# Designing a minibinder against a Thermoprotei transposase

Target, a transposase from Thermoprotei: MSKVRIIDGYRRILAVQREYVEELKEYNNLVKKFGFYLKPTHVVSVKGKKYIYHGRYWWKITYVREHGKTKVKWKYVGKDVPRGLPQPPRNPLKGLNYMREGNDVILNLDSFSKFKHIFYGLKLVIKE

Starting binder: DELEDFFYEWFRSALEHGGMDLSQPIDDEEEESLYKYFKDLMEDTFGSQNESLIRRVVRRLRNQ

This is the structural model for those sequences.
């Protein structure tokens, strides 16, 4: 299975994510009024390996009064857009899995072909 | 067992990066919410999931 190393690919991912996060902030300002939140980025690190997910997990926000204080309670909803909400801004990184090595990223060929437009102009090294 | 320890660390990392405060008590509704979340996360990451393993890990997180 061939893999692709993308030189400076992590910096490109961060730039694309920064733009998406700004759009998502506007969207979440709206949907939070209805008690919902779409988590834009989630990172899991185990034994030096990172797994990164974008725009996958919806949460419901509930406000509970307890002893004169308001508490924020979060409940996991699922992966689908809750009924009645407008469509979120498109997450350009949705479904992207990669390994980070410094400023570079490593993808398999299938992932690269799906996301190659994000990495246009960057140096590629094919790995066997 | 070693598999449970691995997923305990894995799920704990997921919660810490998500900003959940693990020092607060977890109630029954929150435990169920975490179970559903970990089920989706495990399937997204590995293409499969293990309900009894997830239940044990979630219970362990609640009892810490």

All structures and binding effects below are computed predictions, not measurements.

## Helix 2 and the loop before it

Problem: The starting binder is the first template, the design to beat. Its D27 forms a salt bridge with target K73, while its Y37 hydrogen-bonds to target H42 and rests against Y57, W59 and Y76. Would swapping D to R at position 27 and Y to H at position 37 make predicted binding weaker or stronger?

Solution: Weaker, by the prediction. R27 finds no lasting partner, and H37 touches target H42, W59 and Y76 without the hydrogen bond or the Y57 contact. Both the charge reversal and the smaller ring could contribute.

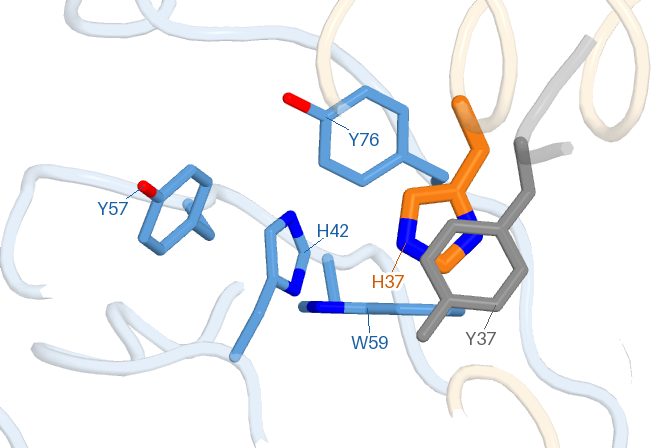
Y to H at position 37 beside target H42, Y57, W59 and Y76, with the old side chain gray, the new one orange and target residues blue. Each close-up shows one of several predicted models, with close polar atoms joined by dashes; the text follows the consensus of the predictions, so the two can differ.

Problem: Binder E30 only grazes target K73. How does E to R at position 30 change predicted affinity?

Solution: It probably lowers it. R30 makes no stable contact, and binder Y37 slips off target Y57. A positive charge near the target's lysine is likely unwelcome.

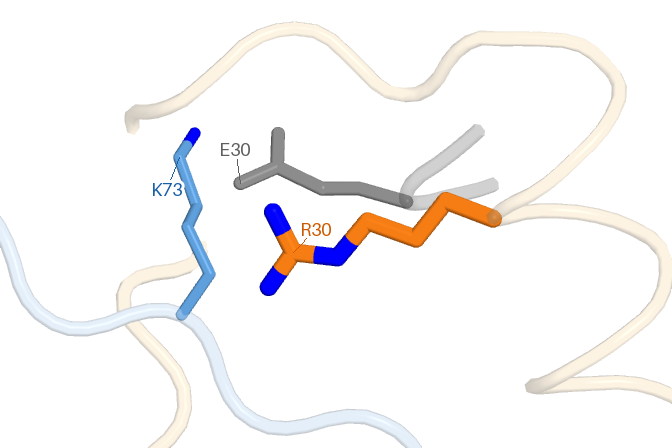
E to R at position 30, with target K73.

Problem: Binder T45 leans on target Y51 and hydrogen-bonds to Y53. Is T to A at position 45 a gain or a loss for predicted binding?

Solution: Seemingly a gain, and this variant becomes the template. A45 sits against target Y53, binder W10 reaches the same ring, and binder S13 and H17 meet target V44. Nonpolar contact at position 45 and a closer fit of helix 1 may outweigh the lost hydrogen bond.

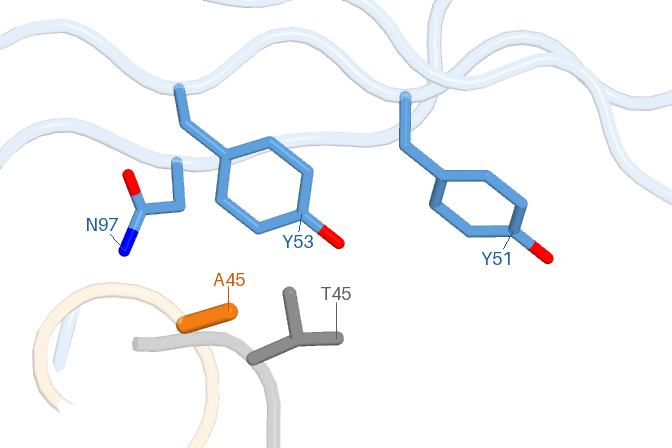
T to A at position 45, with target Y51, Y53 and N97.

Problem: Binder S33 hydrogen-bonds to the backbone of target Y76. What happens to predicted binding with S to N at position 33?

Solution: It gets weaker. N33 lies against target K75 and gives up the backbone bond. Serine's short reach probably places its hydroxyl where the longer amide cannot fit.

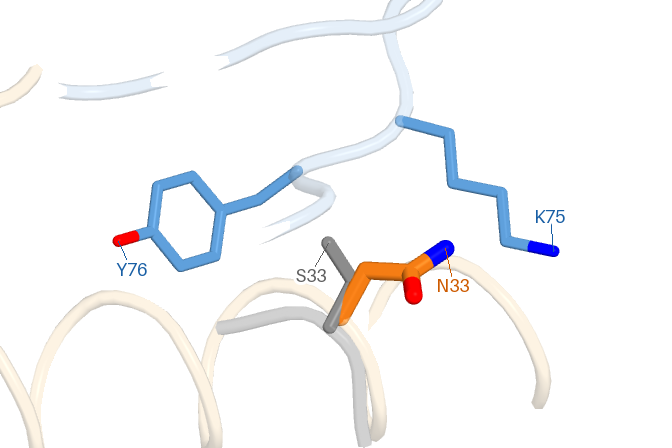
S to N at position 33, with target K75 and Y76.

Problem: In this template, binder E30 touches target K73, and binder D40 hydrogen-bonds to target Y76 while contacting it and K79. Would E to R at position 30 plus D to E at position 40 bind more weakly or more strongly in the model?

Solution: Far more weakly, most likely. R30 again has no partner, E40 keeps the aspartate's contacts, and binder D44 loses its backbone bond to target N97 and its packing with Y57. The arginine already hurts alone; the longer acid may add strain, but its share is unknown.

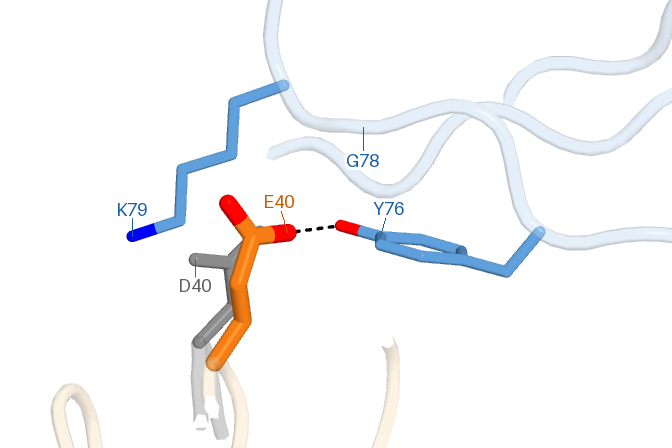
D to E at position 40, with target Y76, G78 and K79.

## Helix 1 and the far end of helix 2

Problem: Binder W10 covers target V44, V46 and Y53. Binder H17 touches target V43 and V44 and hydrogen-bonds to S45. How do W to I at position 10 and H to L at position 17 change predicted affinity?

Solution: They probably lower it sharply. I10 retains only target V46, and L17 merely brushes V43. The aliphatic pair apparently cannot replace the broad ring surfaces and the hydrogen bond along this target strand.

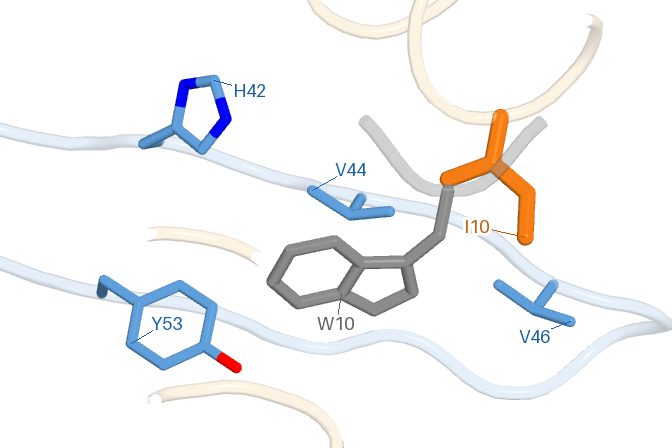
W to I at position 10, with target H42, V44, V46 and Y53.

Problem: Binder D44 touches and hydrogen-bonds to target Y57, forms a salt bridge with K79, and bonds through its backbone to N97. Is D to Q at position 44 a predicted gain or loss?

Solution: Seemingly neither, so the template stays. Q44 loses the salt bridge but keeps the hydrogen bonds, adding others to target N97 and the backbone of H54. The long amide's new bonds plausibly offset the missing charge.

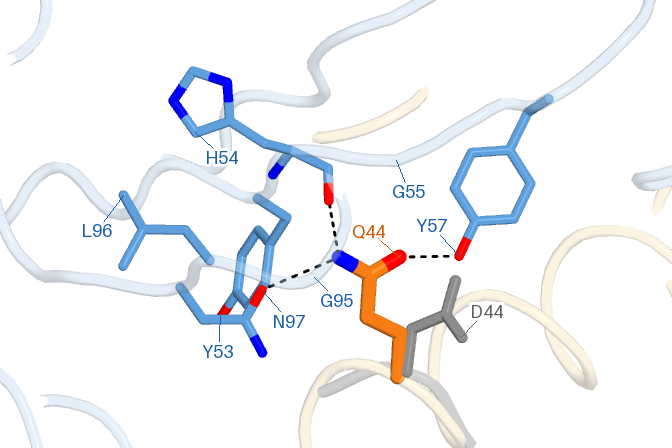
D to Q at position 44, with target Y53, H54, G55, Y57, G95, L96 and N97.

Problem: Binder A14 lightly touches target V43 and V44, and binder D44 engages target Y57, K79 and N97. What happens to predicted binding with A to E at position 14 and D to T at position 44?

Solution: It gets much weaker. E14 gains a salt bridge with target K39, but binder H17 loses target V44 and S45, and T44 keeps only the bond to Y57. Glutamate may displace helix 1, while threonine offers neither aspartate's charge nor glutamine's reach.

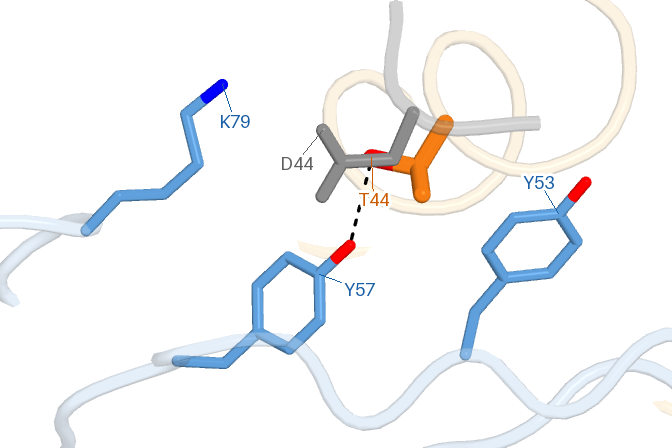
D to T at position 44, with target Y53, Y57 and K79.

Problem: Binder S13 touches target V44 and hydrogen-bonds to the backbone of S45, while binder A14 skims target V43 and V44. Would S to I at position 13 with A to K at position 14 be predicted to bind more weakly or more strongly?

Solution: More weakly, most likely. I13 has no persistent contact, although K14 reaches target H42 and bonds to the backbone of V43. Binder W10 and H17 both lose packing, suggesting that the bulkier pair unsettles helix 1.

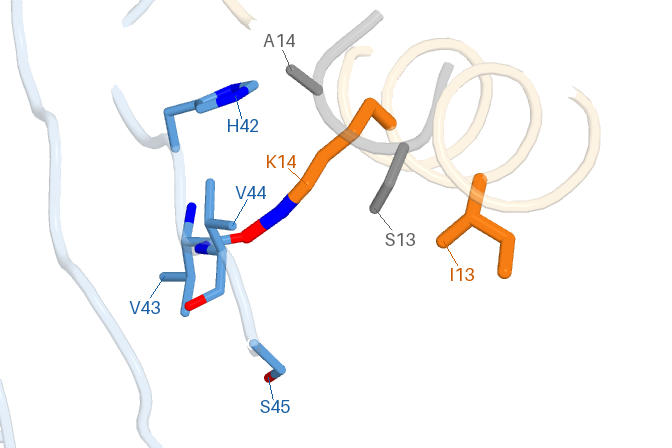
S to I at position 13 and A to K at position 14, with target H42, V43, V44 and S45.

## Helix 2 across the target's aromatic face

Problem: Binder D40 engages target Y76 and K79, and binder D44 engages target Y57, K79 and N97. How do D to S at position 40 and D to N at position 44 change predicted affinity?

Solution: They probably lower it greatly. The model cannot place this variant with confidence, so its contacts are unknown. Removing both negative charges beside target K79 is a plausible cause.

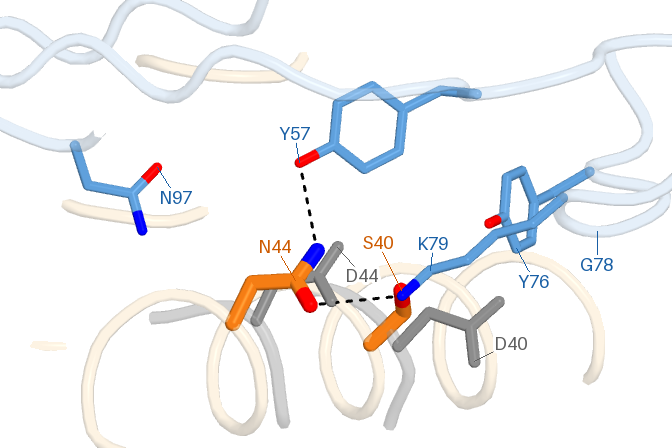
D to S at position 40 and D to N at position 44, with target Y57, Y76, G78, K79 and N97.

Problem: Binder K36 lies along target Y76, and binder A45 against target Y53. Are K to W at position 36 and A to L at position 45 together a predicted gain or loss?

Solution: Seemingly a wash, and neither swap is kept. Both larger residues keep the same partners. Binder E29 gains a salt bridge with target K73, but binder W10 leaves target Y53 and binder D44 loses its bond to N97. These shifts may cancel.

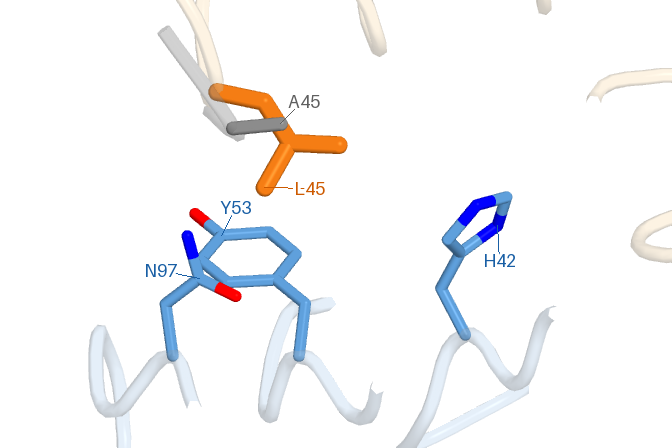
A to L at position 45, with target H42, Y53 and N97.

Problem: Binder E30 rests against target K73. What happens to predicted binding with E to Q at position 30?

Solution: It improves, making this variant the template. Q30 settles against target W74, as does binder L34, and binder S33 adds packing with target Y76. A neutral amide probably suits the tryptophan's surface better than either charge, without arginine's repulsion from K73.

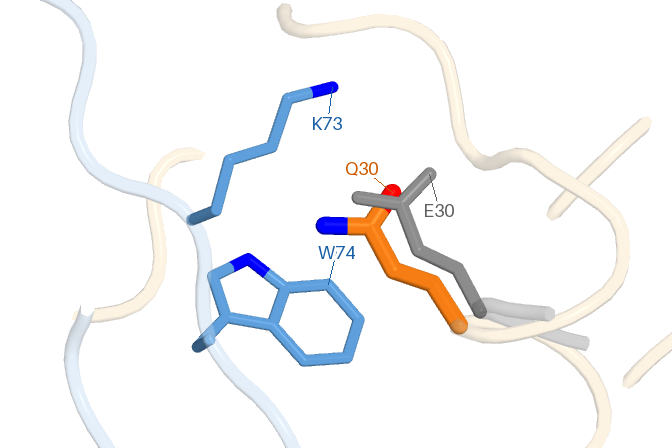
E to Q at position 30, with target K73 and W74.

Problem: Binder F7 has no regular contact with the target, while binder L41 touches target H42 and Y57. Would F to W at position 7 with L to Y at position 41 bind more weakly or more strongly than the template in the model?

Solution: More strongly, most likely, and both swaps enter the template. Y41 meets target H42 and Y53, binder W10 shifts from target Y53 to Y51, and the backbone of binder A45 bonds to target N97. The new ring may fit well among the target's aromatics. W7 stays off the target but could help indirectly, so neither swap earns sole credit.

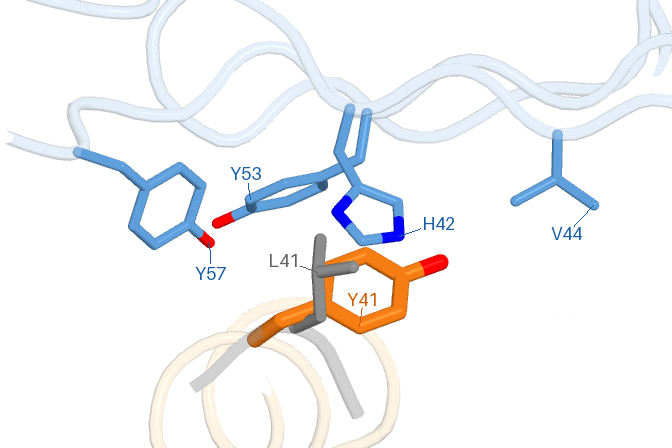
L to Y at position 41, with target H42, V44, Y53 and Y57.

## Around target Y57 and Y76

Problem: Binder Y37 hydrogen-bonds to target H42 and nestles among H42, Y57, W59 and Y76. How does Y to E at position 37 change predicted affinity?

Solution: It probably lowers it severely, and no reliable bound arrangement emerges. Glutamate likely fails to fill the aromatic cluster and brings a charge that is costly to bury.

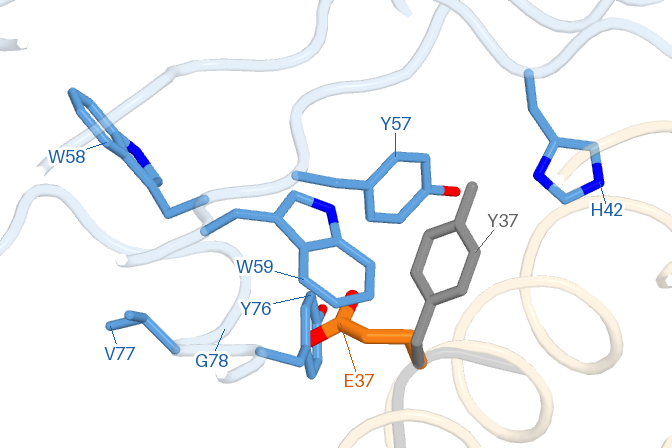
Y to E at position 37, overlaid on the template's pose, with target H42, Y57, W58, W59, Y76, V77 and G78.

Problem: Binder E9 just brushes target V46, and binder D40 hydrogen-bonds to target Y76 beside K79. Are E to D at position 9 and D to N at position 40 a predicted gain or loss?

Solution: Seemingly a large loss, with the binder's placement left uncertain. Losing the charge near target K79 is one possible reason, but aspartate also favors helices less than glutamate, so position 9 may contribute.

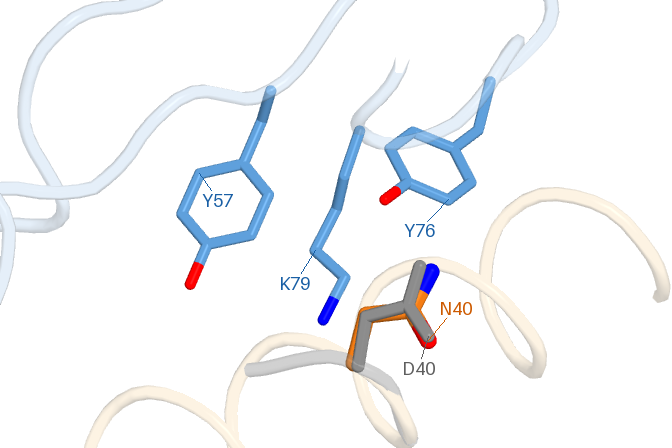
D to N at position 40, overlaid on the template's pose, with target Y57, Y76 and K79.

Problem: Binder Y37 sits among target Y57, W59 and Y76 and both touches and hydrogen-bonds to H42. What happens to predicted binding with Y to F at position 37?

Solution: It gets much weaker. F37 still contacts target Y57, W59 and Y76 but loses H42 entirely. Only the hydroxyl is removed, so its hydrogen bond appears to matter greatly.

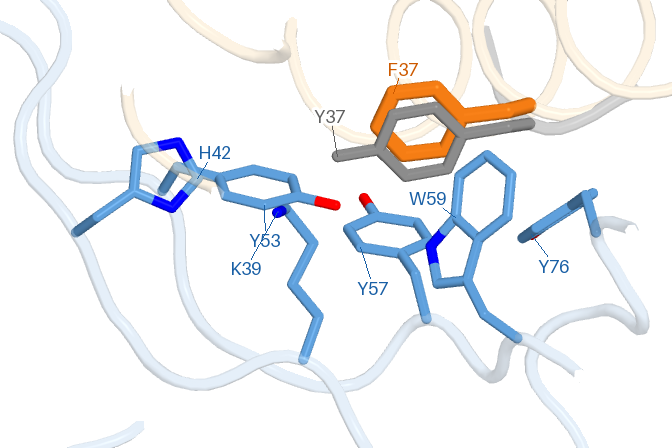
Y to F at position 37, with target K39, H42, Y53, Y57, W59 and Y76.

## What the target wants

The best design carries F to W at position 7, E to Q at position 30, L to Y at position 41 and T to A at position 45. It is predicted to bind far better than the start, with a confidently modelled interface.

Final binder: DELEDFWYEWFRSALEHGGMDLSQPIDDEQEESLYKYFKDYMEDAFGSQNESLIRRVVRRLRNQ

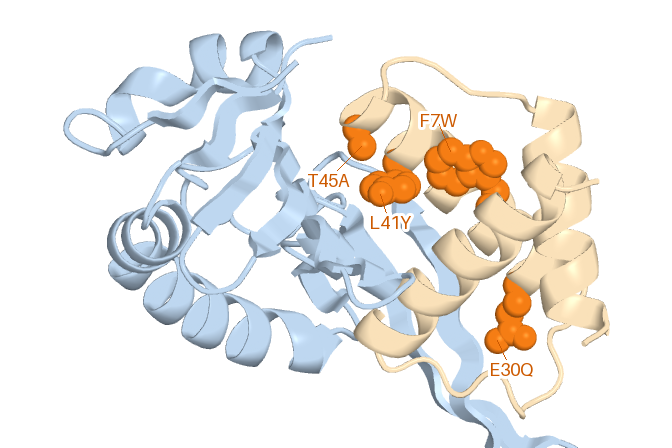
The final complex, with the target pale blue, the binder pale orange and side chains that differ from the start as orange spheres.

On helix 2, the predictions favor tyrosine at binder position 37, with its ring in the target's aromatic cluster and its hydroxyl on H42. They favor short S33 for the backbone of target Y76, neutral Q30 against target W74, and alanine over threonine at position 45. Y41 appears to suit target H42 and Y53, though it is tested only with W7. Binder D40 and D44 face target Y76, Y57 and K79. Position 44 tolerates glutamine, whereas every variant altering position 40 fares far worse, always alongside another swap.

On helix 1, the predictions favor keeping broad W10, small S13 and A14, and hydrogen-bonding H17 along the target strand around V44. They argue against a bulky pair at binder positions 13 and 14, arginine near target K73, removing both acids beside target K79, and giving up the tyrosine at binder position 37.